Engineer: The target is a nuclease from Shewanella.

Target sequence: MSDAVWYLYMIRCRQGQLYTGITTDIARRFKEHQTGGAKAAKYLKGKGPLKLCYQEQVGNHSAALKREIVVKKLNKNAKLALIQSDAS

Starting nanobody: EVQLVESGGGVVQPGGSLRLSCAASGFTFSKRNLYWYRQAAGIERELIASITSDGTTEYVDSVKGRFTISRDNSENTMYLQMNSLRAEDTGLYYCAARRRIGPYPSSQYWGQGTLVTVSS

In silico complex, binder last:
Amino acid sequence: MSDAVWYLYMIRCRQGQLYTGITTDIARRFKEHQTGGAKAAKYLKGKGPLKLCYQEQVGNHSAALKREIVVKKLNKNAKLALIQSDAS
Amino acid sequence: EVQLVESGGGVVQPGGSLRLSCAASGFTFSKRNLYWYRQAAGIERELIASITSDGTTEYVDSVKGRFTISRDNSENTMYLQMNSLRAEDTGLYYCAARRRIGPYPSSQYWGQGTLVTVSS
């Protein structure tokens, strides 16, 4: 109960590149990335428009770090499978 | 309305097996990623297994090799086969489906949970 709930998310860039991150607050973190200032991930700067294309609840911070490693290691087709379940 | 209803929980001895089911309605089941979560007493609900619409599965290390997630799109039902159960597997098990509203994905739809107790 004392630990914040962590989420994993993915962002699609203009050219189709995928970025994976974890956070306790997806709306705040995505806005930081969209703004492009000091808080935005370096990888995402200049690659807008950005689209939040995936999110999932994970659990505590340790679980989220482990999940992030797993998802980052997925090939692009596997990442797209996570993203596109509701595309229709 | 979206409904997810878990079943198949119960009391089992260590080393035993259970099969959980998640019956779904109110959405296009075959197009949704599906998830199993586990909540032990006093801790936050944690993701343990996932299956995509195309059938790709992932597991957390603590259940890998013992649990198998599967889906039957013709029955709108997801399953979790749990083998070699341990005391630490005791908890409330929830199924979830990813929710999408507007241009952004949102939180997940959740069931009410089914209780699994592993005790000697």

All structures and binding changes here are computed predictions, unconfirmed by measurement.

The first step pairs K31S with Q108T. The binder's Lys31, in CDR1, grazes target Asp86, and its Gln108, in CDR3, hydrogen-bonds to the backbone of target Gln57. What happens to binding?

Analyst: It likely goes down, so the start remains the incumbent, our best so far. No reliable pose emerges. Threonine may be too short to reach that backbone, though either replacement could be responsible.

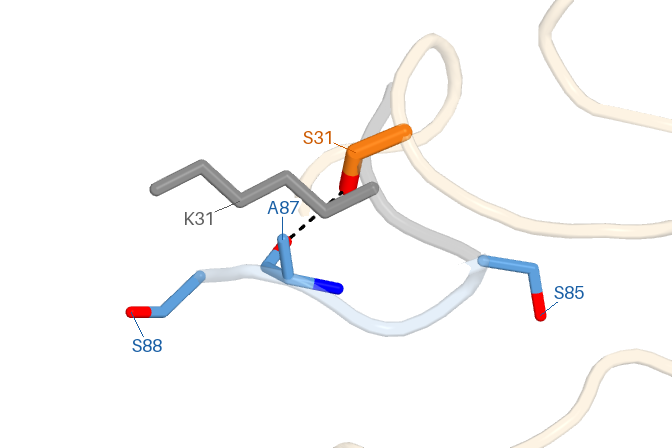
K31S near target Ser85, Ala87 and Ser88, with the old side chain gray, the new orange and the target blue. These views use one predicted model apiece and draw its polar contacts as dashes; some don't hold up in repeat predictions, and the text doesn't count them.

Engineer: Binder Tyr35, in CDR1, hydrogen-bonds to target Tyr54. Arg98, in CDR3, rests against that same ring and hydrogen-bonds to target Ser85 and the Ile83 backbone. Up, down, or flat: binding after Y35L with R98K?

Analyst: Sharply down, in the prediction, with no dependable pose. Leucine lacks the hydroxyl and lysine the branched, hydrogen-bonding tip, so both may contribute.

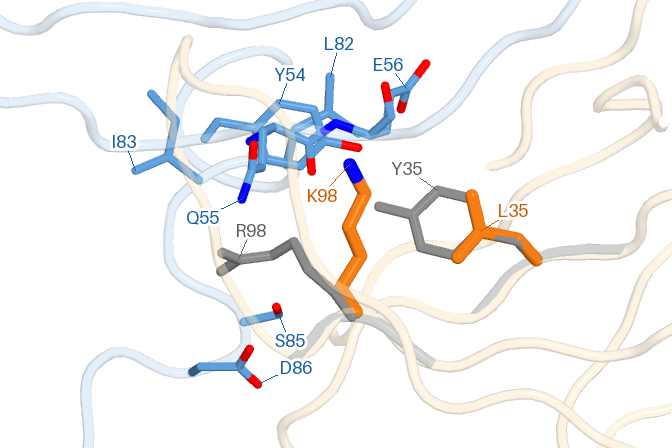
Y35L and R98K overlaid on the incumbent's pose, near target Tyr54, Ile83 and Ser85.

Engineer: R98S alone replaces that arginine beside target Tyr54, Ile83 and Ser85. Does this variant bind more tightly than the incumbent?

Analyst: No, it is predicted to bind far less tightly. Its placement is uncertain, but serine is probably too small to bridge those residues.

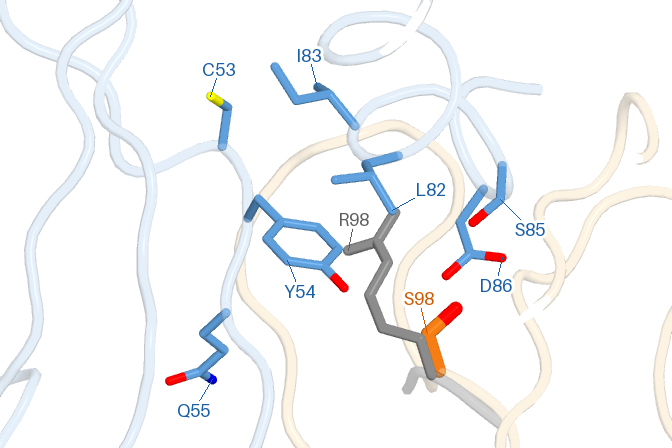
R98S overlaid on the incumbent's pose, near target Tyr54, Ile83 and Ser85.

Engineer: In CDR3, Pro105 lies along target Leu52 through Gln55, its backbone hydrogen-bonding to Gln55, while binder Gln108 bonds to target Gln57's backbone. What happens to binding with P105V and Q108H?

Analyst: It likely falls, and the new contacts are unresolved. Valine may loosen the loop, or histidine may miss glutamine's hydrogen bond.

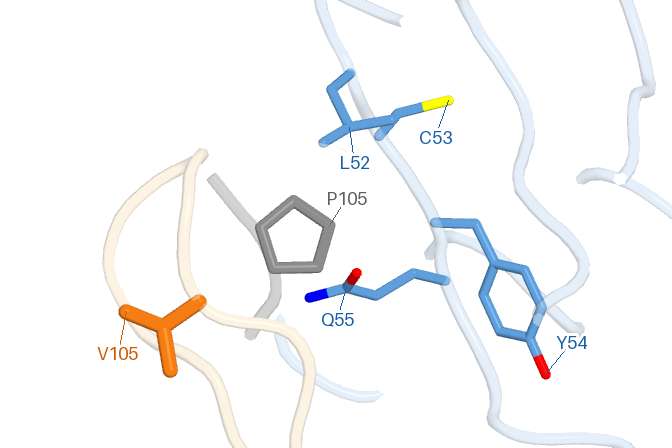
P105V overlaid on the incumbent's pose, along target Leu52 through Gln55.

Engineer: Y35A with R98S shortens two binder side chains that meet target Tyr54. Is binding up, down, or flat?

Analyst: Far down, as modelled, without a trustworthy pose. R98S is already very costly alone, so alanine's share is unclear.

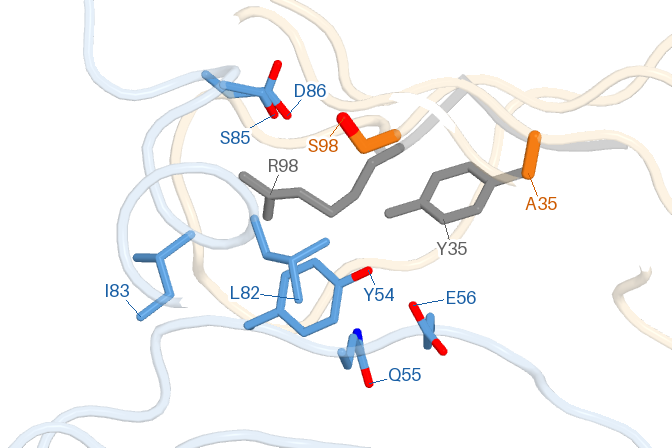
Y35A and R98S overlaid on the incumbent's pose, near target Tyr54 and Glu56.

Engineer: Asn33, in CDR1, sits against target Leu82 and hydrogen-bonds to its backbone. Thr52, in CDR2, brushes the same leucine. Does N33T with T52Y bind more tightly than the incumbent?

Analyst: No, predicted binding is much weaker. With no clear pose, I can only infer a lost hydrogen bond or crowding by tyrosine against the target's helix.

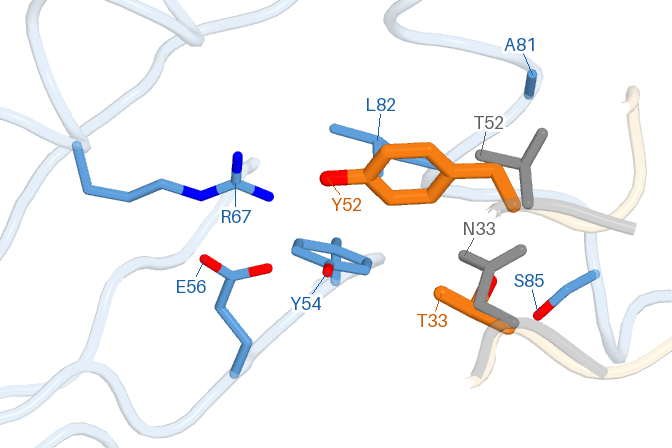
N33T and T52Y overlaid on the incumbent's pose, near target Ala81 and Leu82.

Engineer: Binder Tyr35 bonds to target Tyr54, whereas Tyr104, in CDR3, only skims target Leu52. What happens to binding with Y35L and Y104N?

Analyst: It likely drops steeply, and no convincing arrangement appears. Losing Tyr35's hydrogen bond is a plausible cause, though this pair cannot isolate it.

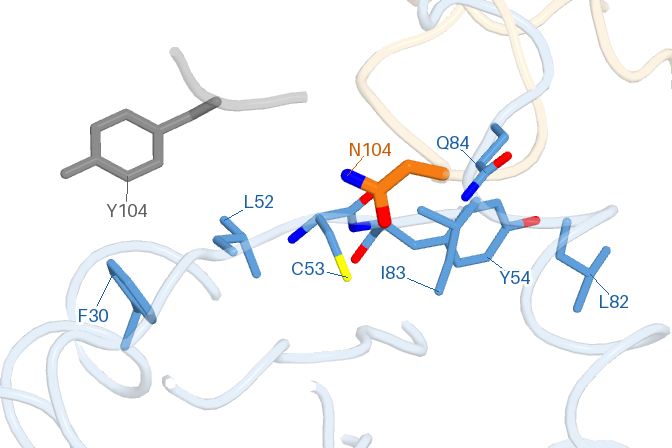
Y104N overlaid on the incumbent's pose, near target Leu52, Cys53 and Tyr54.

Engineer: In CDR2, Ser50 just reaches target Arg67, and Ser53 has no consistent partner. Up, down, or flat after S50G with S53F?

Analyst: Computed binding is far down. The pose is uncertain, and the sparse original contacts don't explain the loss.

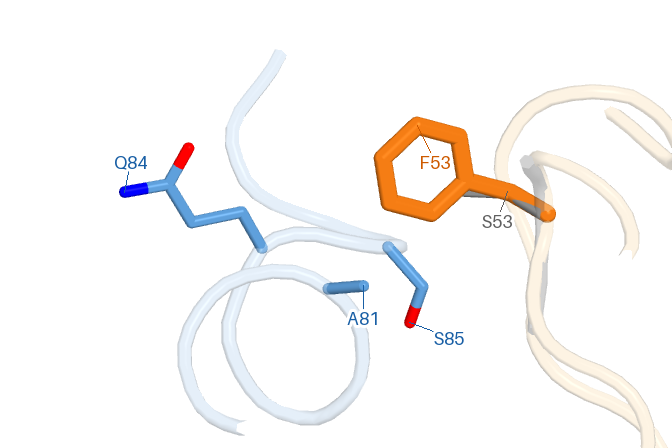
S53F overlaid on the incumbent's pose, near target Ala81, Gln84 and Ser85.

Engineer: Binder Asn33 holds target Leu82. Arg100, in CDR3, leans on target Asp86 but lies near the similarly charged target Lys51. Does N33W with R100N tighten binding?

Analyst: No, it is expected to weaken greatly, and the contacts are unresolved. Tryptophan's bulk may outweigh any relief of repulsion, or arginine's contact may be missed.

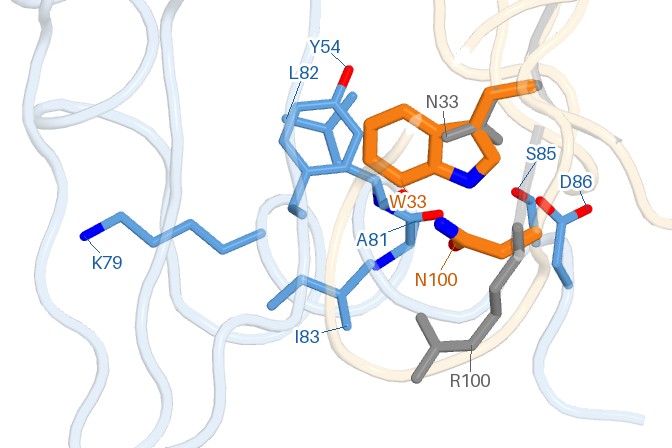
N33W and R100N overlaid on the incumbent's pose, near target Leu82 and Asp86.

Engineer: Ser106, in CDR3, lightly touches target Gln55. What happens to binding in the S106Y variant?

Analyst: It likely goes down. No reliable pose shows why, though tyrosine's hydroxyl-tipped ring may be hard to accommodate.

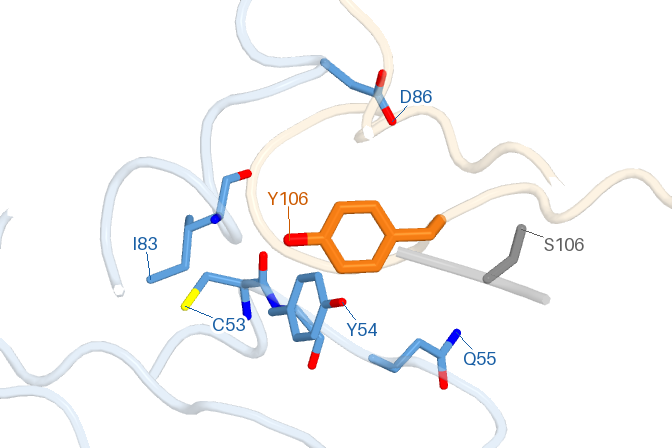
S106Y overlaid on the incumbent's pose, near target Tyr54 and Gln55.

Engineer: S106F replaces the same serine beside target Gln55. Up, down, or flat?

Analyst: Up, by prediction, making this the incumbent. Phe106 nestles against target Tyr7, Ile26, Gln55, Glu56 and Gln57, while binder Pro105 loses its packing along target Leu52 through Tyr54. Burying the ring probably more than compensates, whereas tyrosine might bury an unpartnered hydroxyl.

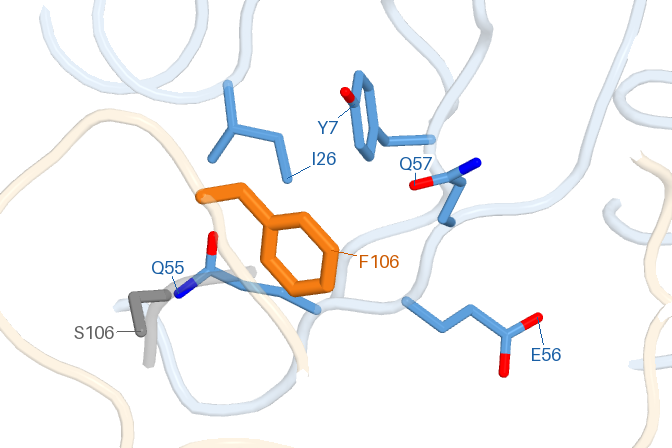
S106F near target Tyr7, Ile26 and Gln55 through Gln57, with the previous binder overlaid on the new pose.

Engineer: Y35F removes the binder hydroxyl that bonds to target Tyr54. Does it bind more tightly than the new incumbent?

Analyst: No, far less tightly, as computed, with no settled pose. Since the ring remains, the hydrogen bond appears to be what matters.

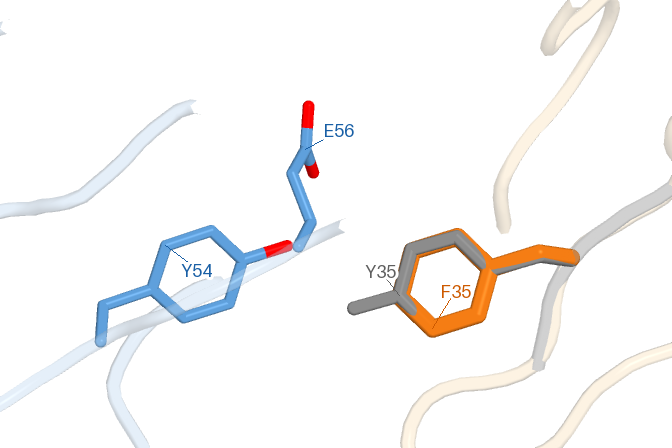
Y35F overlaid on the incumbent's pose, near target Tyr54 and Glu56.

Engineer: Binder Lys31 now grazes target Asp86 and Ala87, and binder Ser53 still lacks a steady partner. What happens to binding with K31T and S53P?

Analyst: It likely goes up, and both replacements join the incumbent. Thr31 brushes target Ser85, and Pro53 presses against it. Binder Arg98 gains a hydrogen bond to that serine, and binder Ile101's backbone gains one to target Asp86. Proline may steady CDR2, but neither replacement can take sole credit.

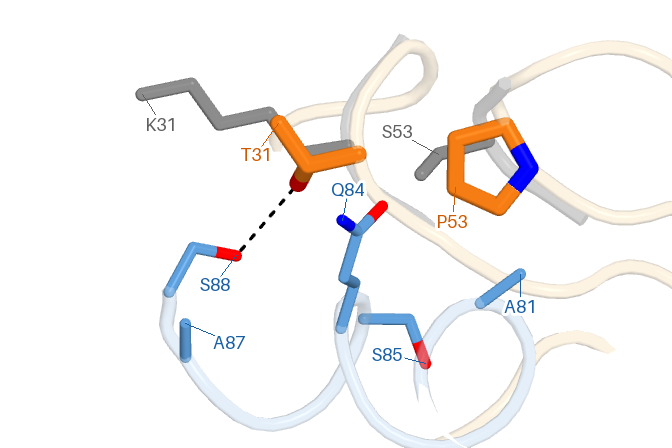
K31T and S53P near target Gln84, Ser85 and Ala87.

Engineer: Binder Arg100 now only skims target Asp86, while binder Phe106 covers the patch around target Tyr7 and Ile26. Up, down, or flat after R100Q with F106W?

Analyst: Predicted binding is sharply down, with no dependable placement. Tryptophan may be too large for the patch, although losing arginine's charge could also matter.

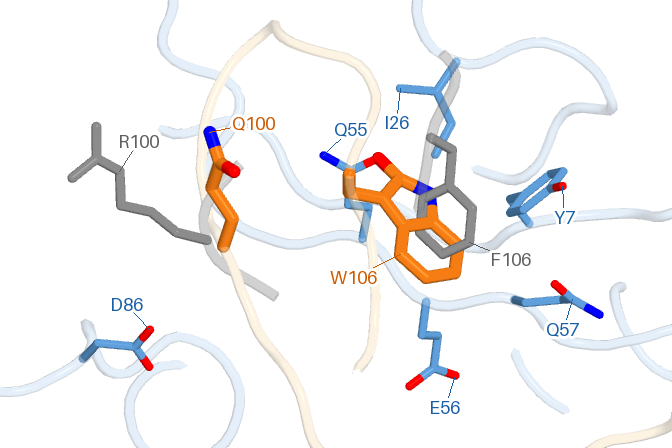
R100Q and F106W near target Tyr7, Ile26 and Asp86.

Engineer: Binder Tyr35 bonds to target Tyr54 and now also rests on target Glu56. Does Y35Q bind more tightly than the incumbent?

Analyst: No, modelled binding is much weaker, and the pose is unclear. Glutamine can hydrogen-bond, but probably lacks tyrosine's reach and rigidity.

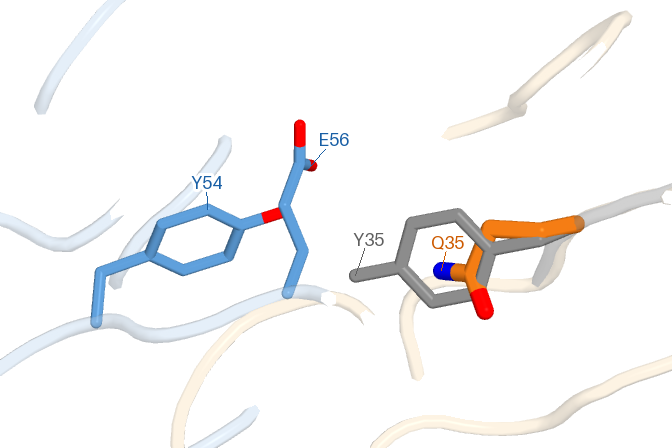
Y35Q overlaid on the incumbent's pose, near target Tyr54 and Glu56.

Engineer: Ser107, in CDR3, makes glancing contact with target Gln55. What happens to binding with S107D?

Analyst: It likely falls a long way. Aspartate finds no stable partner. Binder Arg98 loses hydrogen bonds to target Ser85 and the Cys53 backbone, and binder Ile101 loses its bond to target Asp86. The added charge may shift CDR3.

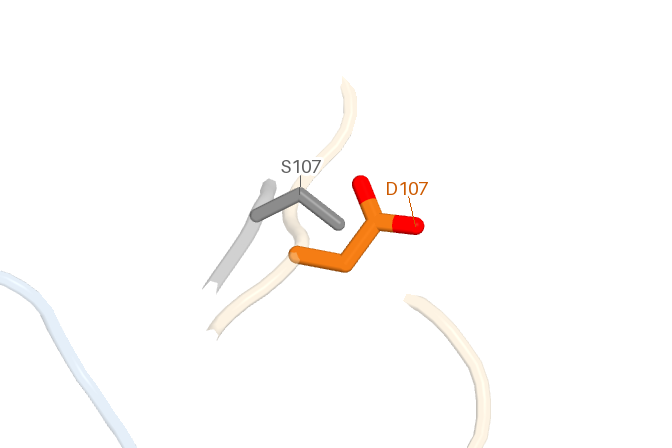
S107D, with no target residue close enough to draw.

Engineer: Binder Thr31 brushes target Ser85, and binder Thr52 lies against target Ala81 and Leu82. Up, down, or flat after T31E with T52V?

Analyst: Up, in the prediction, and both are kept. Glu31 still only grazes target Ser85, while Val52 rests on target Leu82. A nonpolar side chain of threonine's size may suit that leucine, but the two effects aren't separated.

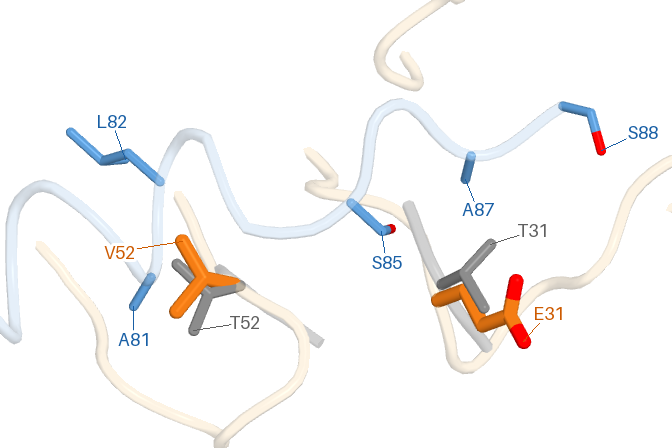
T31E and T52V near target Ala81, Leu82 and Ser85.

Engineer: Which design ranks highest overall?

Analyst: The one carrying K31E, T52V, S53P and S106F. It is predicted to bind far better than the start, with a confidently modelled interface.

Final sequence: EVQLVESGGGVVQPGGSLRLSCAASGFTFSERNLYWYRQAAGIERELIASIVPDGTTEYVDSVKGRFTISRDNSENTMYLQMNSLRAEDTGLYYCAARRRIGPYPFSQYWGQGTLVTVSS

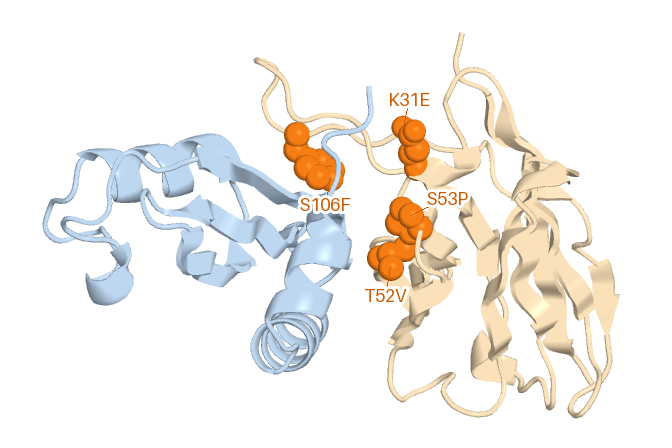
The final complex, with the target pale blue, the binder pale orange and side chains differing from the start as orange spheres.

Engineer: What does this target want from a binder?

Analyst: The predictions favor a grip on the target strand from Leu52 to Val58. Binder Tyr35 offers its hydroxyl to target Tyr54, while the long Arg98 lies against that ring and bridges the backbones of target Cys53 and Leu82. The binder's nonpolar Ile101 and Phe106 cover the strand, the latter also reaching target Tyr7 and Ile26. Binder Tyr37, Leu47, Gln108 and Trp110 hold target Gln57 and Val58 through packing and backbone hydrogen bonds.

By the target helix around Leu82, they favor compact binder residues: hydrogen-bonding Asn33 with nonpolar Val52 and Pro53, though that evidence comes from paired replacements. They disfavor replacing Tyr35, shortening Arg98, tyrosine at 106 and aspartate at 107. Less certainly, they also argue against large aromatics at 33, 52 and 53, and tryptophan at 106.